The target is an ArsR/SmtB family transcription factor from Terriglobus: MSRKGKAKTGSQENAKPGSEGVAPSKPIKDKAALGEQKLVLVSKALSDPTRVSILRKIAVGQGRCGDVRECLGVSAATLSHHMKELERAGLITLQRDGRFVNAAIEKKAWKQHIAELKAMLP

The starting design is an 88-residue minibinder: DYEDNIIYFAMVSEDGSVVLAGLYNKNADDDIDVLFAIERDGEIEERLVKKGEYEKEALAVAKEFGLKDEIYYFDSLKEIDAFIKSVQ

The site combines a helical stretch of the target, A76 to E85, with nearby C65 and R69 and the strands carrying L94 and V101. The binder meets it mainly with its own strands and second helix. All structures and binding effects described here come from computation rather than measurement. Each step mutates the best binder so far, called the reference.

The first step pairs L48V with D81N. Binder L48 lies against target L94, Q95 and V101, while D81 hydrogen-bonds to target S75 and T78. The pair can be called a predicted loss for binding. No reliable pose emerges, so neither the shorter side chain nor the missing charge can be singled out.

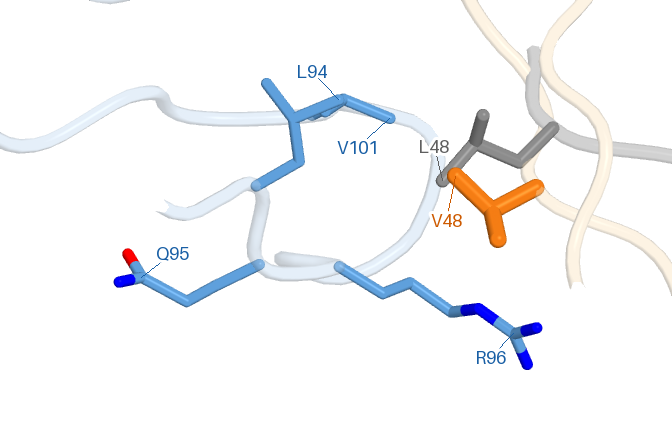
L48V beside target L94, Q95, R96 and V101, with the old side chain gray, the new one orange and target residues blue. Only one of the repeated predictions is pictured each time, with dashes for its possible hydrogen bonds; the description keeps to bonds found in a majority of the models.

L35E replaces a third-strand leucine that rests on target M83, K84 and V101. The prediction for this variant is that it binds far worse. It cannot be placed with confidence, plausibly because a carboxylate is costly to bury against methionine and valine.

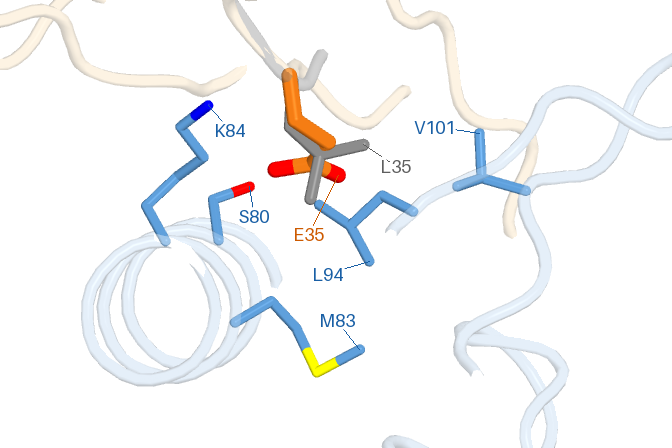
L35E, overlaid on the earlier pose, near target M83, K84 and V101.

L23N alters a second-strand leucine in contact with target S80, H81 and K84. With this mutation, the target is expected to find the binder a tighter partner, and the variant becomes the reference. N23 only grazes those residues, but the pose shifts and binder L48 gains a backbone hydrogen bond to target R96. The smaller, polar residue may let the strands settle more favorably.

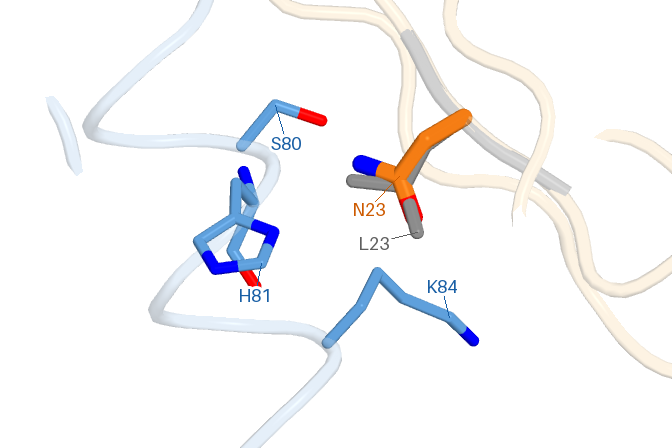
L23N near target S80, H81 and K84, with the old binder overlaid on the new pose.

L48Q and D81E change the leucine on the target's strands and the aspartate bonded to target S75 and T78. Against the reference, the pair is predicted to lose heavily on binding. Without a dependable pose, the cause remains open.

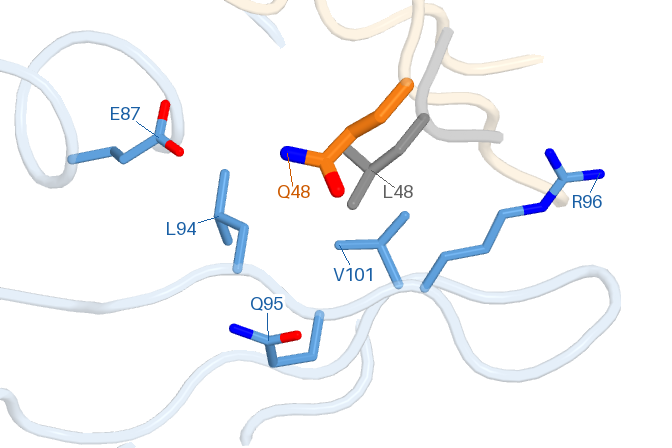
L48Q beside target L94, Q95, R96 and V101.

A28G affects a loop residue with no lasting target contact. In short, predicted binding is worse. G28 brushes target P17, and in the shifted pose binder E45 and E46 lose their salt bridge and backbone hydrogen bond, respectively, to target R99. Added loop flexibility may be acting indirectly.

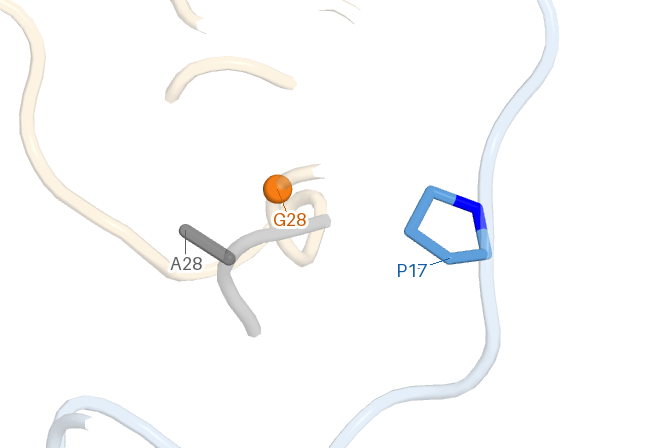
A28G near target P17.

E46M comes with Y72N. Binder E46, on the fourth strand, touches target C65, F100 and V101 and hydrogen-bonds to the backbone of C65, R99 and V101; Y72 skims target G5 and A7. The variant is expected to bind far more tightly than the reference, and replaces it. M46 nestles against target C65, L79 and V101, while N72 makes no lasting contact. Methionine plausibly suits this nonpolar patch better than a charged group does, although neither mutation is tested alone.

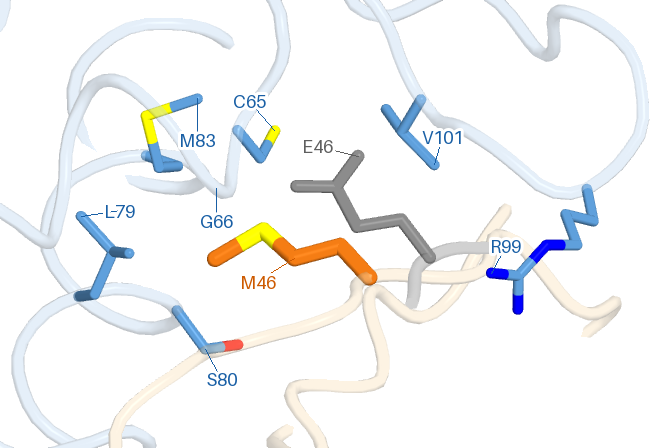
E46M among target residues including C65, L79 and V101.

L35P removes the leucine that covers target M83, K84 and V101 and now also forms a backbone hydrogen bond to target S80. It counts as a large predicted loss for binding. Only the K84 contact survives, probably because proline lacks both leucine's reach and an amide hydrogen, and fits strands poorly.

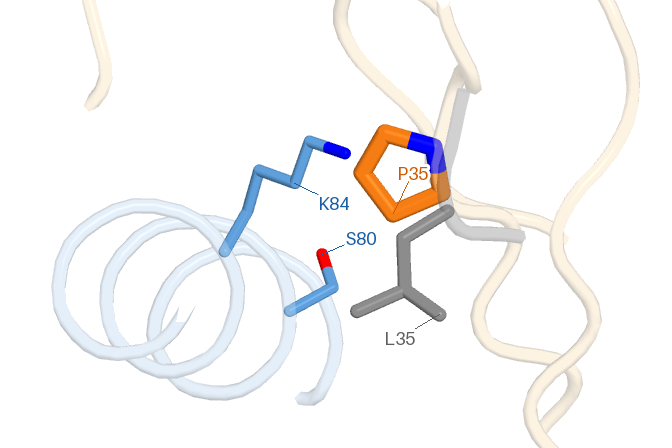
L35P near target S80 and K84, with the old binder overlaid on the new pose.

E70D and I80V change, respectively, a loop residue without steady contacts and a helix residue resting on target A77. The computed picture is that binding stays about the same, so the reference stands. V80 still reaches A77, suggesting that the smaller branched side chain suffices.

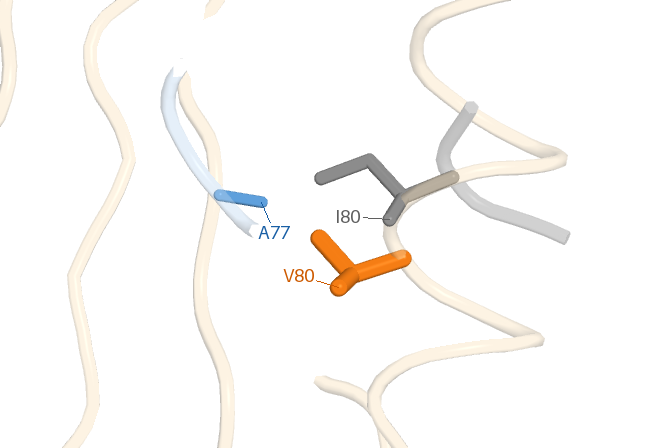
I80V beside target A77.

N27I alters another loop position that does not consistently meet the target. With it built in, the target is predicted to find an essentially unchanged partner. Isoleucine likewise makes no lasting contact and is not kept. The salt bridge from binder E45 to target R99 disappears, apparently at little cost.

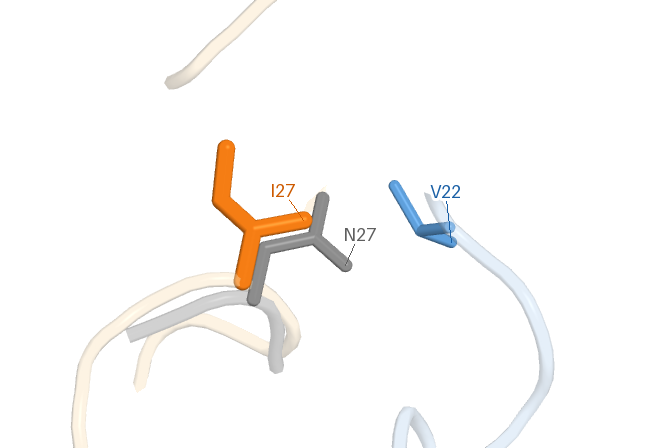
N27I and target V22, with the old binder overlaid on the new pose.

A21V and L35F enlarge the alanine facing target A76 and A77 and the leucine facing target M83, K84 and V101. Relative to the reference, they lose by a wide margin in modelled binding. V21 keeps the same neighbors, whereas F35 trades target K84 and V101 for L94. Extra bulk at either position may displace the strands.

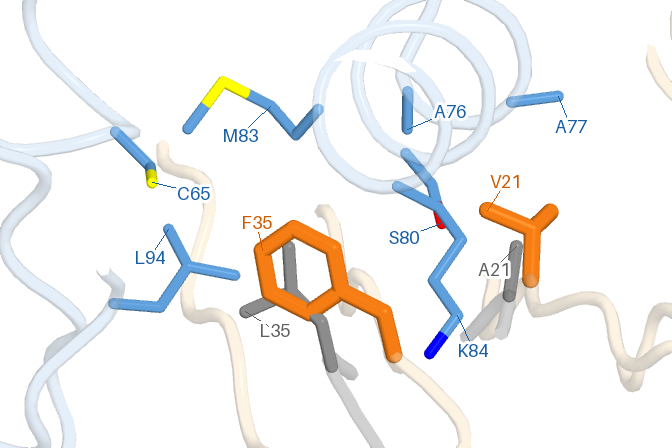
L35F and A21V near target A76, A77, M83 and L94.

L35N puts a small amide in place of that same leucine over target M83, K84 and V101. Put briefly, predicted binding is far worse. N35 hydrogen-bonds to target S80 but gives up the packing, which a polar contact seemingly cannot replace.

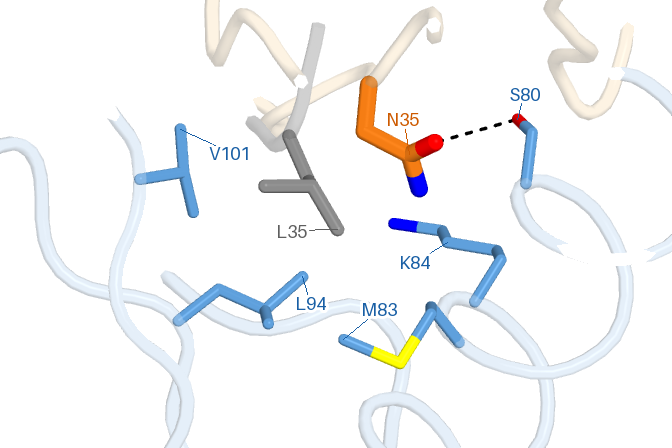
L35N near target S80, M83, K84 and V101.

A21V returns alongside L77F. The alanine touches target A76 and A77, and the leucine target A77 and H81. This variant is expected to bind less tightly than the reference. F77 adds target T78, but the pose moves and binder I80 loses target A77. Crowding is a possible cause, though it cannot be assigned to one mutation.

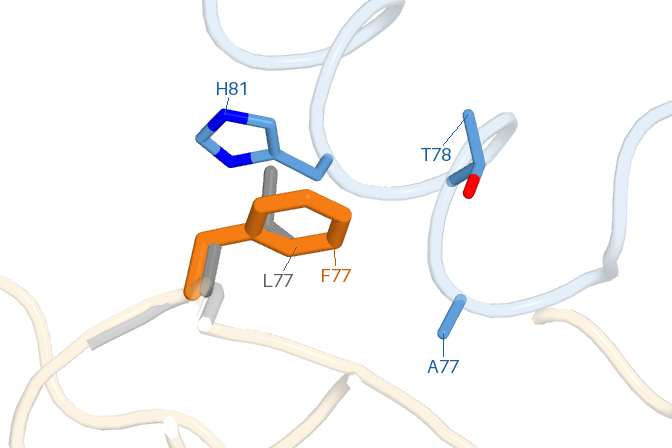
L77F near target A77, T78 and H81, with the old binder overlaid on the new pose.

L48N replaces the leucine that spans target L94, Q95, R96 and V101 and makes a backbone hydrogen bond to R96. It can be called a loss for predicted binding. N48 retains only the V101 contact, suggesting that a short polar side chain cannot hold this stretch of the target.

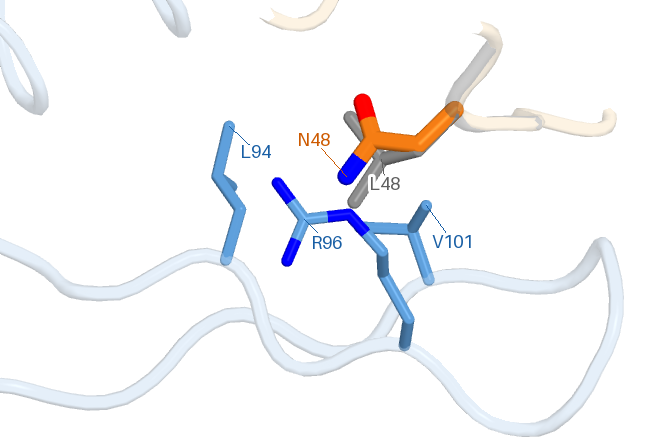
L48N near target L94, R96 and V101, with the old binder overlaid on the new pose.

Y24W and E39A change a tyrosine with no steady partner and a glutamate that now scarcely reaches target A76. The upshot is about the same computed binding, and neither is retained. W24 stays uninvolved and A39 stays peripheral, which probably explains the tolerance.

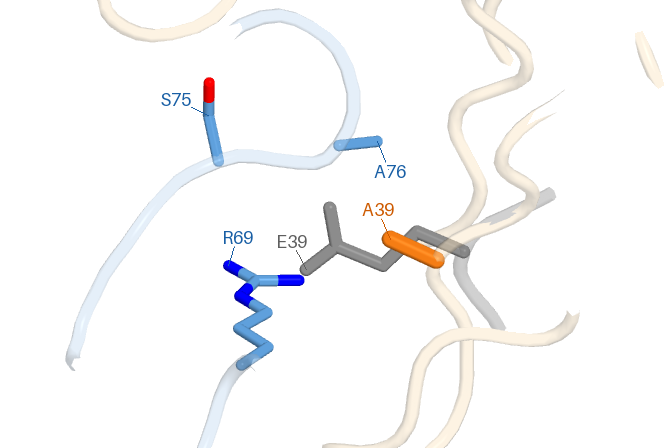
E39A near target R69, S75 and A76.

E43F alters a fourth-strand residue in glancing contact with target R69. If it is introduced, the target is expected to find much the same partner. The ring also only grazes R69, so it appears to add little, and the reference holds.

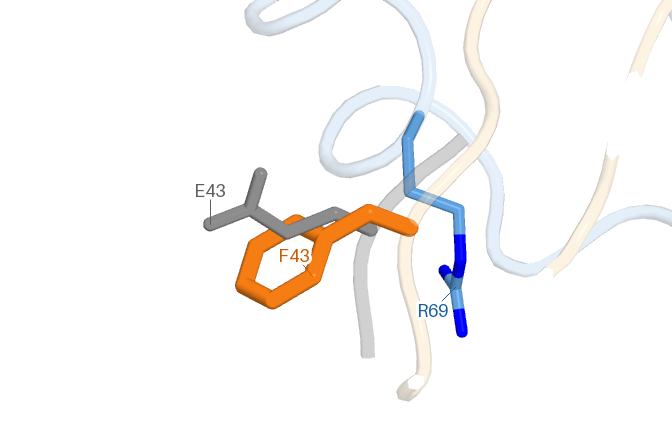
E43F beside target R69.

L48F and Y54E change the leucine across target L94 to R96 and V101, and a helix tyrosine lacking steady target contacts. Against the reference, predicted binding falls sharply. F48 keeps the backbone bond but loses target Q95, while E54 stays off the interface. These modest changes do not explain so large a drop; an ill-fitting ring or a disturbed binder fold could contribute.

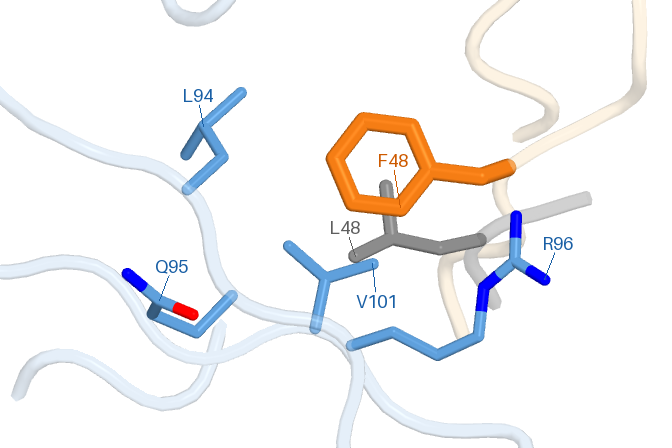
L48F beside target L94, Q95, R96 and V101.

A37Y and L48I alter the alanine against target A76 and the same leucine on the target's strands. In brief, far worse binding is predicted. No trustworthy pose is found. Tyrosine may be too large so near the target helix, or isoleucine's branching may fit poorly.

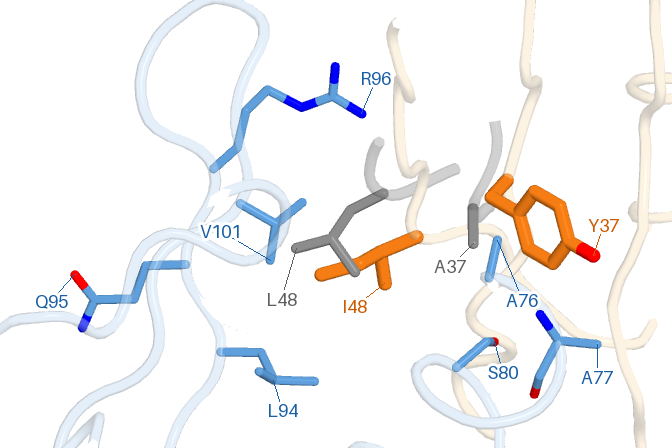
L48I and A37Y near target A76, S80, L94 and V101.

The best design overall carries L23N, E46M and Y72N, and is predicted to bind far better than the start, with a confidently modelled interface: DYEDNIIYFAMVSEDGSVVLAGNYNKNADDDIDVLFAIERDGEIEMRLVKKGEYEKEALAVAKEFGLKDEINYFDSLKEIDAFIKSVQ

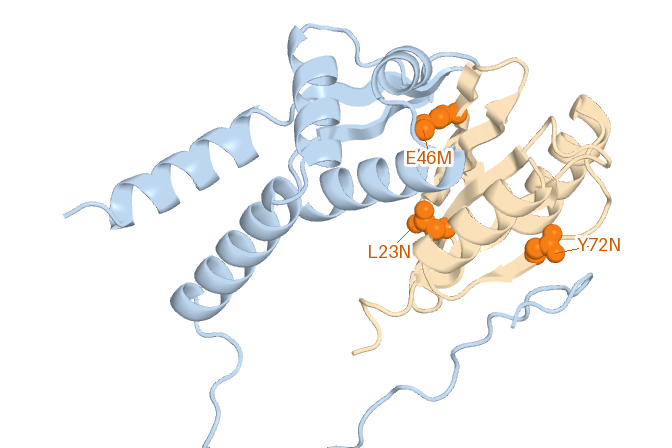
The final complex, with the target pale blue, the binder pale orange and the side chains that differ from the start as orange spheres.

For this target, the predictions favor medium-sized nonpolar side chains on the binder's strands: L35 against target M83, K84 and V101, L48 across target L94 to R96, and M46, introduced together with N72, against target C65, L79 and V101. At binder position 23, however, they prefer a lightly touching asparagine to leucine. The favored design also keeps small alanines at 21 and 37 and aliphatic residues at 77 and 80 against the target helix, along with hydrogen bonds from binder Y8 to target H81 and from binder D81 to target S75 and T78, although none of these is tested alone.

The predictions argue against charge, an amide or proline at binder position 35, asparagine at 48 and glycine at 28. Every paired change that replaces L35 or L48, or enlarges A21 or A37, also fares worse, while the peripheral substitutions at 24, 27, 39, 43 and 70 make little difference to computed binding.